The starting design was a helical minibinder of 81 residues, modelled with its first helix lying against a bacterial ABM domain-containing protein.

Target sequence: MAVFAIFTYEVKPGRLNDFMAKLGEAASPKFNSEIMPQSVRLFRNTVPGPDTDSLILVIEYADMAAYGARTAFENQNSEWKQLFSSQPDSPEILRSVQLLTEFTP

Starting binder sequence: SIYSPAKRKSIRDMRVGYQFELRQARARAAADGGPSARQARQIRSLRAILRVLDRIIDVFENDDDDDEIARLLAELQRLEA

Backbone model:
Amino acid sequence: MAVFAIFTYEVKPGRLNDFMAKLGEAASPKFNSEIMPQSVRLFRNTVPGPDTDSLILVIEYADMAAYGARTAFENQNSEWKQLFSSQPDSPEILRSVQLLTEFTP
Amino acid sequence: SIYSPAKRKSIRDMRVGYQFELRQARARAAADGGPSARQARQIRSLRAILRVLDRIIDVFENDDDDDEIARLLAELQRLEA
């Protein structure tokens, strides 16, 4: 059963290029693990309102075990954790994390 | 044992995934000032799954009893359904 991790970010004014660079570094081969996501997609919320311009990162895994394997790698990698640690000068604010499974009644 | 090292690793990885999900569910409930009825049901379900996964891992490490593992895997499948 596929598992989807959904990250909703607010990007600080003028900091979009800095956040995109952070995502680019996160995608570099030095962070490859035995189990990788099946897909990584980035969306922008374009409907006018309080969430306008939020960025939504959707990461697909084959199943819960794949999600767990990647999460274990990330938790054990100090450089990965440093990259995503929340700092006052971070270009982004993580607003929410959701973990979804596909519903197929 | 009929359970390969790959299968054993898959179970451990699954446990990591459910542990993280439980951590997130508890954090949301705490931020909300305590769990709603729905959140409490979710937390209970995740804890039940993790209990079975912990038992499977314990049997892998100590007894390696294939019949007990098969029973626990069937129980896990029922809990995830």

Most of the interface lay along one target helix. Binder D13 rested on target A65 and A69, and binder V16 on G68 and A72, four small residues that leave the helix surface open to close approach. Binder M14 met target M64 and A65, with binder Y18 also leaning on M64. Farther along, binder F20 lay against target Y67 and T71, and binder E21 reached L99 on a target strand.

All structures and outcomes here came from structure prediction, and none was measured in an experiment. Each mutant was made from the best design so far and compared with it, and every edit refers to a binder residue.

## Mutant 1: V16I

V16I scored about level with the starting design and was not kept. Isoleucine covered target G68 and A72 just as valine had. Both side chains are hydrophobic and branched near the backbone, and the extra carbon apparently fitted without finding anything useful to touch.

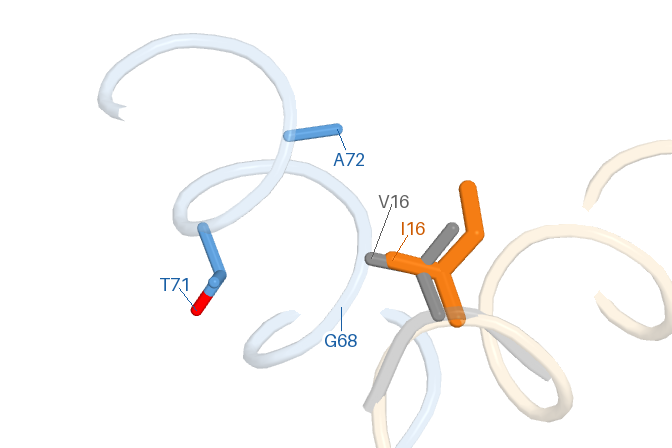
V16I beside target G68, T71 and A72, with the old side chain in gray, the new one in orange and target residues in blue. Only one of the repeated predictions is pictured each time, with dashes for its possible hydrogen bonds; the text follows the consensus of the predictions, so the two can differ.

## Mutant 2: D13A

D13A was predicted to weaken binding. Aspartate had lain against target A65 and A69, whereas the alanine mutant could not be placed reliably on the target. Since neither target residue is charged, the loss may reflect reduced reach across this shallow surface more than the removal of a charge.

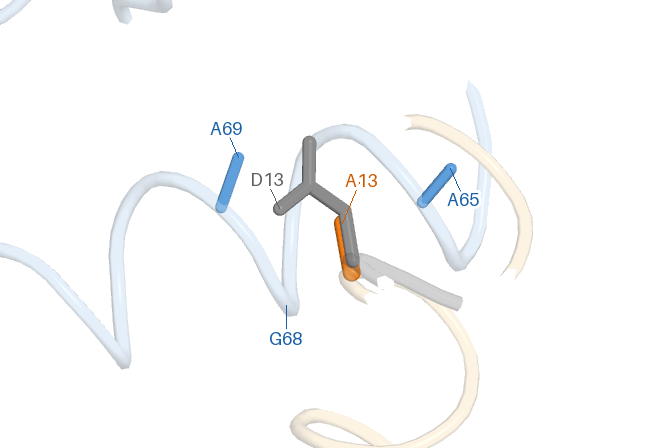
D13A shown with target A65, G68 and A69.

## Mutant 3: Y18H

Y18H scored far below the starting design. The tyrosine ring had pressed against target M64, and with histidine no dependable binding arrangement emerged. Methionine pairs well with broad aromatic faces, so the smaller, more polar histidine ring was plausibly a poor substitute.

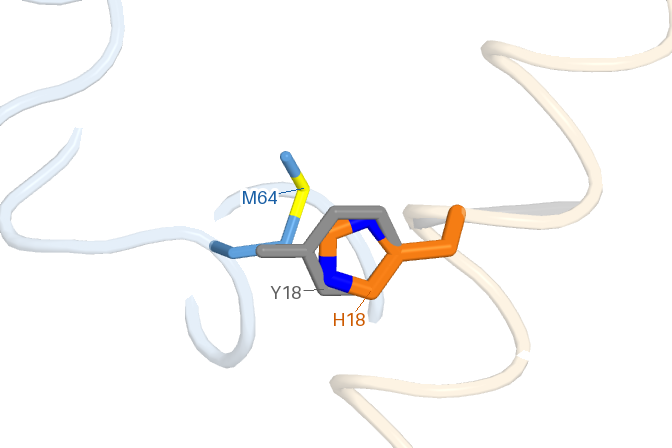
Y18H near target M64, with the mutant laid onto the earlier design's pose.

## Mutant 4: K9G+Q24I+R28K

The combination K9G+Q24I+R28K was predicted to destabilize the complex. The original residues had been peripheral, with K9 grazing target E34 and A69, and Q24 and R28 grazing target V97, yet the mutant's position on the target became uncertain. Glycine may have loosened the binding helix, but its effect could not be separated from those of the other edits.

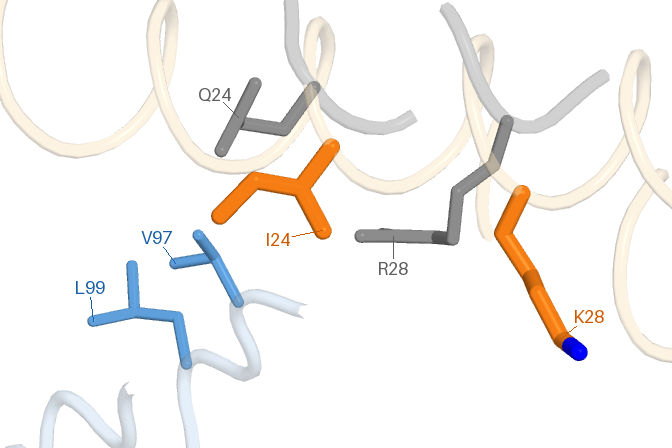
Q24I and R28K shown with target V97 and L99.

## Mutant 5: M14Y

M14Y was predicted to weaken binding greatly. Methionine had fitted against target M64 and A65, and the tyrosine mutant had no well-defined placement. A flexible, unbranched, nonpolar side chain can mould itself to such a patch, which a rigid ring probably could not do.

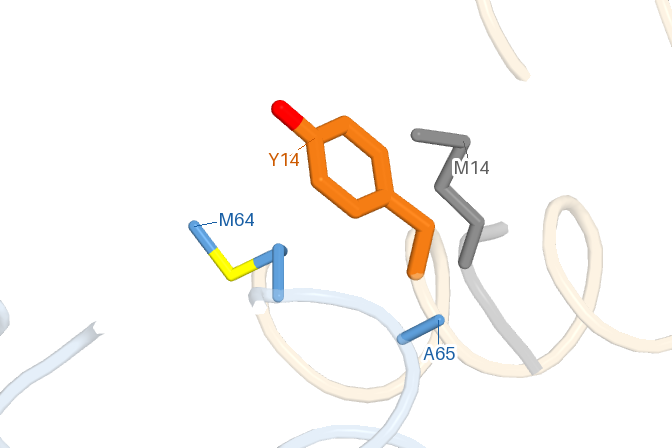
M14Y beside target M64 and A65.

## Mutant 6: S10D

S10D scored below the starting design, which therefore remained the best design so far. Serine had only brushed target A65, and the aspartate mutant was not docked with any certainty. A charge beside a nonpolar residue may have been unfavorable, although so slight a contact explains little.

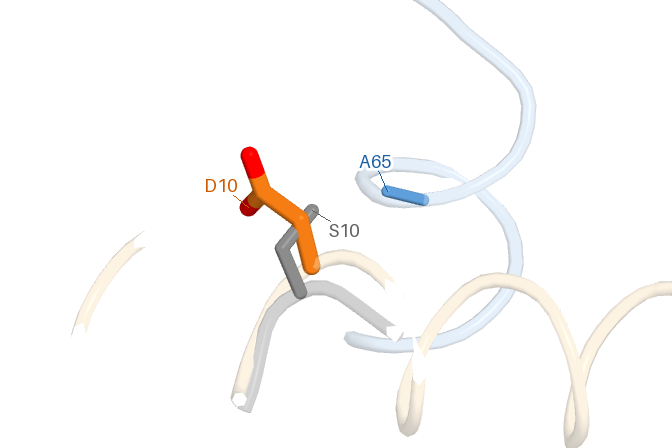
S10D beside target A65.

## Mutant 7: Q24H

Q24H was predicted to strengthen binding greatly and was carried forward. Where glutamine had hardly reached target V97, histidine settled against it, although binder V16 lost its contact with target A72. The flat ring probably offered the valine a better packing surface than the flexible amide, securing this end of the binder helix to the target strand.

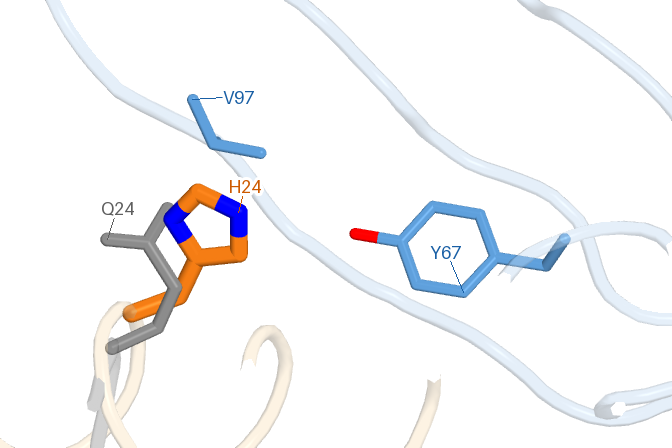
Q24H shown with target Y67 and V97.

## Mutant 8: D13Y

D13Y scored below the best design so far, now the Q24H design, and was set aside. Tyrosine kept the contacts with target A65 and A69 and added G68, while binder K9 gained a salt bridge to target E34. These gains did not explain the decline, and they showed that a more extensive interface need not score higher.

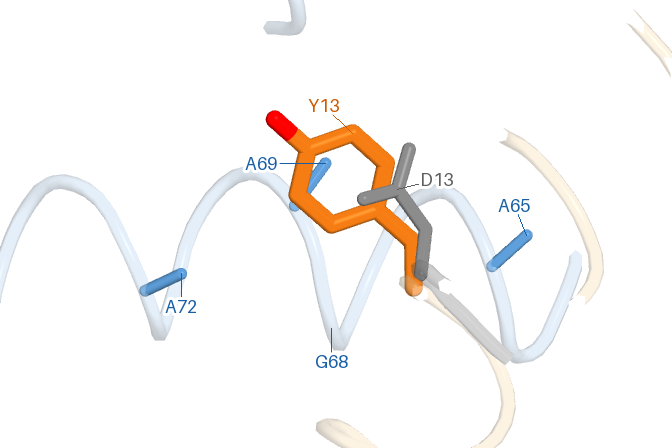
D13Y shown with target A65, G68, A69 and A72.

## Mutant 9: F20L

F20L was predicted to destabilize the complex severely. In the Q24H design, phenylalanine spanned target Y67, T71 and N75, but with leucine the binder found no convincing position. Leucine may have suited this partly polar patch poorly because it offers neither a flat face for the tyrosine nor a polar group for its neighbors.

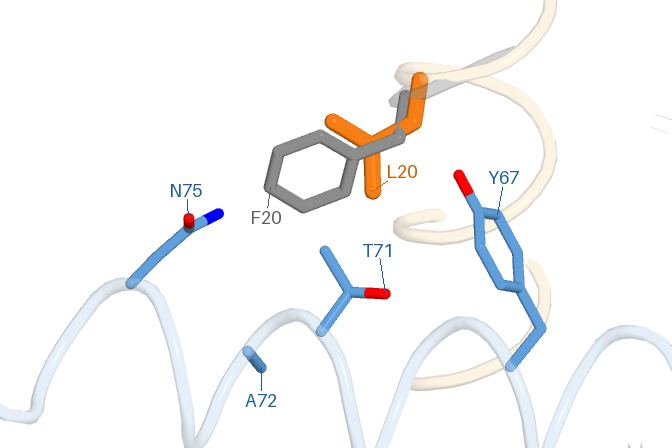
F20L shown with target Y67, T71, A72 and N75.

## Mutant 10: R28E

The charge reversal R28E was predicted to weaken binding. Neither arginine nor glutamate held a persistent contact with the target in this background, so direct contacts did not account for the result. Longer-range electrostatics offered one possible explanation.

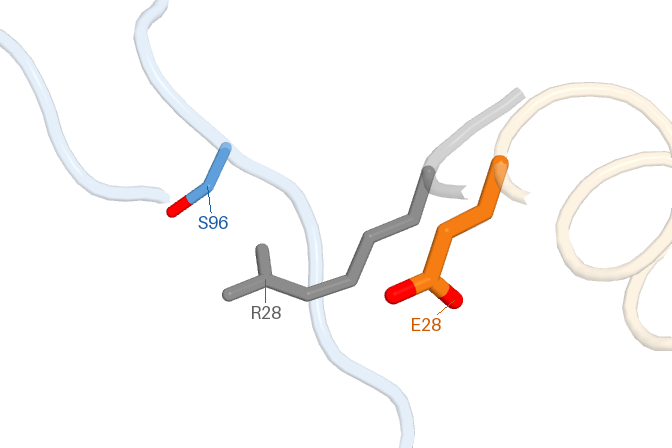
R28E near target S96.

## Mutant 11: F20Q

F20Q scored above the best design so far and was retained alongside Q24H. Glutamine stayed against target Y67 and T71 but gave up N75, while binder V16 gained target T71 and recovered A72. A slender side chain ending in a flat, polar amide may have suited the tyrosine and threonine while letting the neighboring turn of the binder helix sit closer.

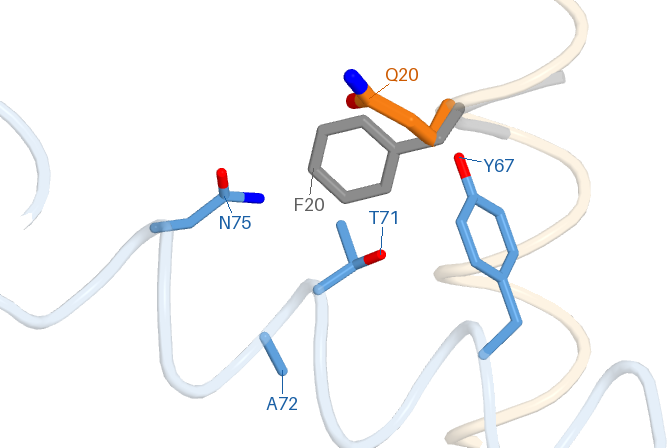
F20Q shown with target Y67, T71, A72 and N75.

## Mutant 12: D13Y+R23K+I69A

D13Y+R23K+I69A was predicted to stabilize the complex, and all three edits were carried forward. Tyrosine again added target G68 to the contacts that aspartate made with A65 and A69. Binder positions 23 and 69, the latter on the third helix, had no lasting contact with the target before or after.

A ring can lie flat over glycine and alanine, but D13Y alone had scored below its parent in mutant 8. The difference could have come from the glutamine now at binder position 20 or from indirect effects of R23K and I69A, so no single edit could be credited.

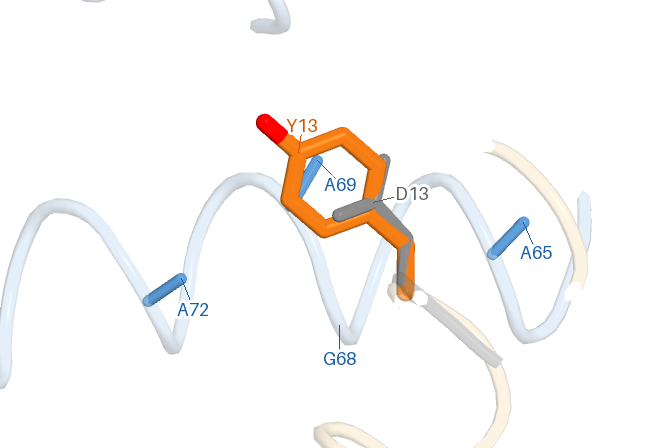
D13Y beside target A65, G68, A69 and A72.

## Mutant 13: M14A+Y18M+Q20S

M14A+Y18M+Q20S scored far below the best design so far. Alanine at position 14 barely reached target M64 and A65, where methionine had been well seated, while the new M18 still lay against M64. Serine at position 20 stayed against target Y67 and formed a hydrogen bond to it, but lost T71. Shrinking three interface side chains probably removed more packing than a hydrogen bond could repay.

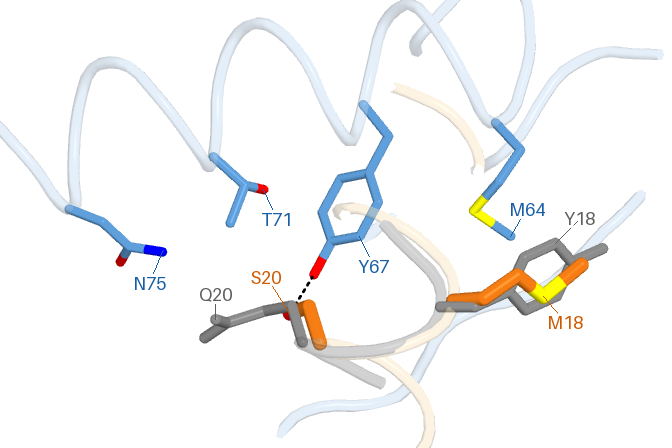
Q20S and Y18M shown with target M64, Y67, T71 and N75.

## Mutant 14: Y13E+V16S+Q20N

Y13E+V16S+Q20N was predicted to weaken binding sharply. The replaced residues had together covered the target helix at A65, Y67, G68, A69, T71 and A72, and without them no trustworthy complex was obtained. Glutamate and serine were probably poor partners for the alanine-rich surface, and asparagine has less reach than glutamine, although the share of each edit remained unknown.

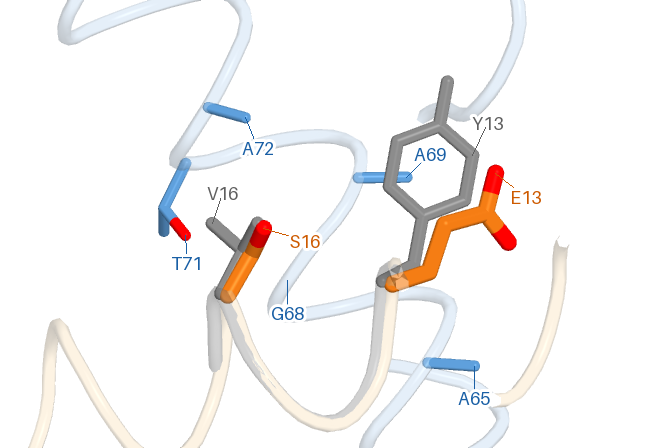
Y13E and V16S shown with target A65, G68, A69, T71 and A72.

## Mutant 15: A37P

A37P left predicted binding essentially unchanged and was not adopted. This position, on the binder's second helix, did not engage the target with either residue. Proline often disrupts helices, but any local effect here did not appear to reach the interface.

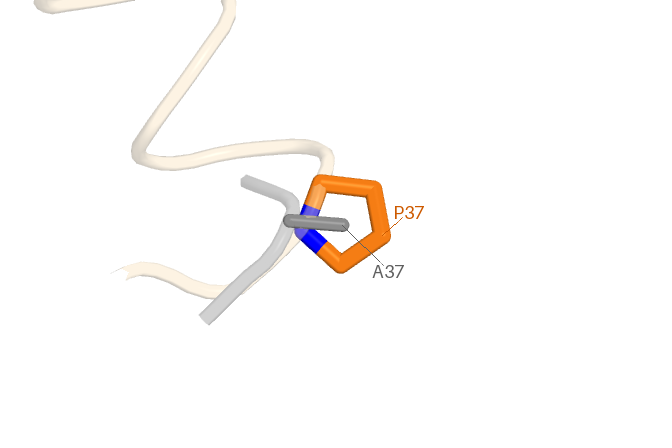
A37P, with no target residue close enough to be drawn.

## Mutant 16: V16K+H24M+R28K

V16K+H24M+R28K was predicted to destabilize the complex greatly. In the best design so far, V16 sat on target G68, T71 and A72, H24 rested on target V97, and R28 by now donated a hydrogen bond to the V97 backbone. The mutant could not be positioned with confidence. A long, charged lysine seemed ill suited to the close fit at position 16, but both contacts with V97 were put at risk as well.

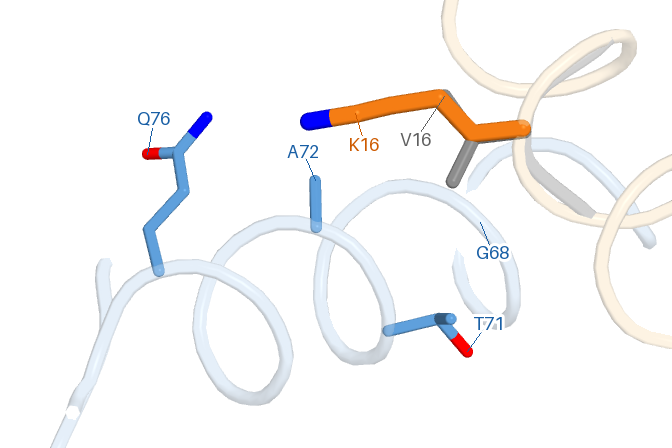
V16K near target G68, T71, A72 and Q76, with the mutant laid onto the earlier design's pose.

## Mutant 17: E21Y

E21Y scored on a par with the best design so far, and glutamate was retained. Tyrosine lay against target L99 as glutamate had, while binder R28 lost its hydrogen bond to the backbone of target V97. Either the position was fairly indifferent to side-chain chemistry, or better packing on the leucine offset the lost bond.

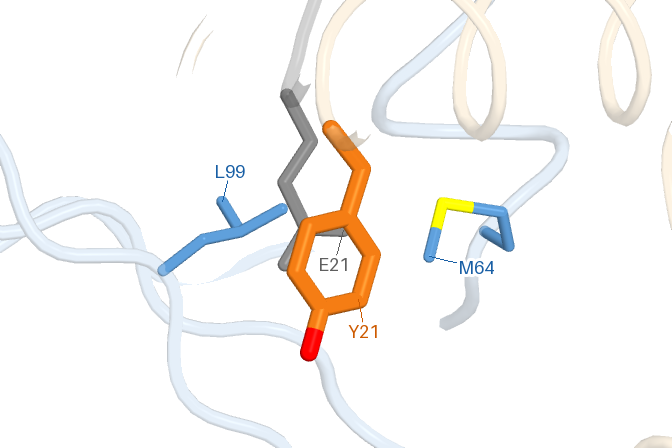
E21Y shown with target M64 and L99.

## Mutant 18: S10A+M14R+R28K

S10A+M14R+R28K scored far below the best design so far. Alanine at position 10 skimmed target A65 much as serine had. Arginine at position 14 still touched target M64 and A65 but brought a charge to that nonpolar patch, and lysine at position 28 did not keep the hydrogen bond to the target V97 backbone. Either of the last two changes could have been costly, but neither was tested alone.

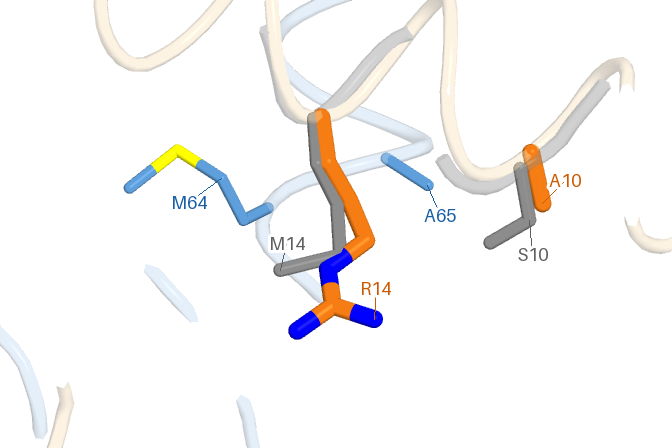
M14R and S10A beside target M64 and A65.

## The resulting design and the target's preferences

The best design overall was mutant 12, which carried D13Y+F20Q+R23K+Q24H+I69A relative to the start. It scored far above the starting design, and its interface was predicted with confidence.

Final binder sequence: SIYSPAKRKSIRYMRVGYQQELKHARARAAADGGPSARQARQIRSLRAILRVLDRIIDVFENDDDDDEAARLLAELQRLEA

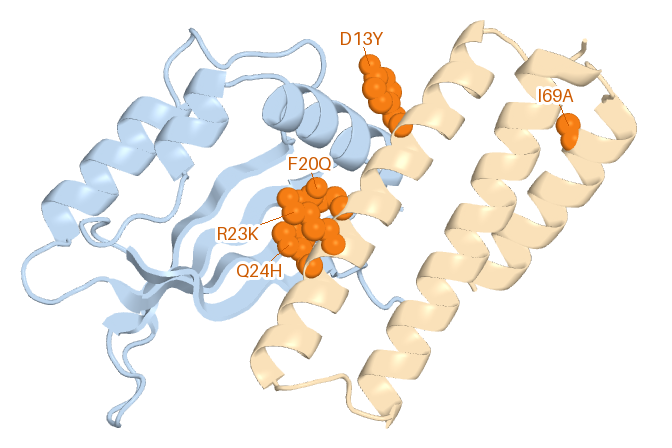
The whole final complex, with the target in pale blue, the binder in pale orange and the side chains that differ from the start as orange spheres.

The predictions favored a binder helix that covered the target helix from M64 to A72 and also reached the strand residues V97 and L99. At target M64 and A65, they preferred a flexible, nonpolar methionine at binder position 14, with a broad tyrosine ring at 18 sharing M64. Over target G68 and A72, position 16 suited a compact hydrophobic residue, either valine or isoleucine. The clearest individual gains came from histidine at 24, against target V97, and glutamine at 20, against target Y67 and T71.

Around this core, tyrosine at binder position 13 covered target A65, G68 and A69 but was favored only in company with other edits, and position 21 accepted glutamate or tyrosine against target L99. Basic residues suited the two ends of the final interface, where binder K9 formed a salt bridge with target E34 and binder R28 bonded to the backbone of target V97.

The predictions argued against tyrosine at binder position 14, histidine at 18, leucine at 20, alanine at 13 and acidic residues at 10 or 28. Less directly, because the evidence came from combined edits, they also disfavored shortening the core side chains or placing charged or small polar residues at 14 and 16, where the target presents a largely nonpolar surface.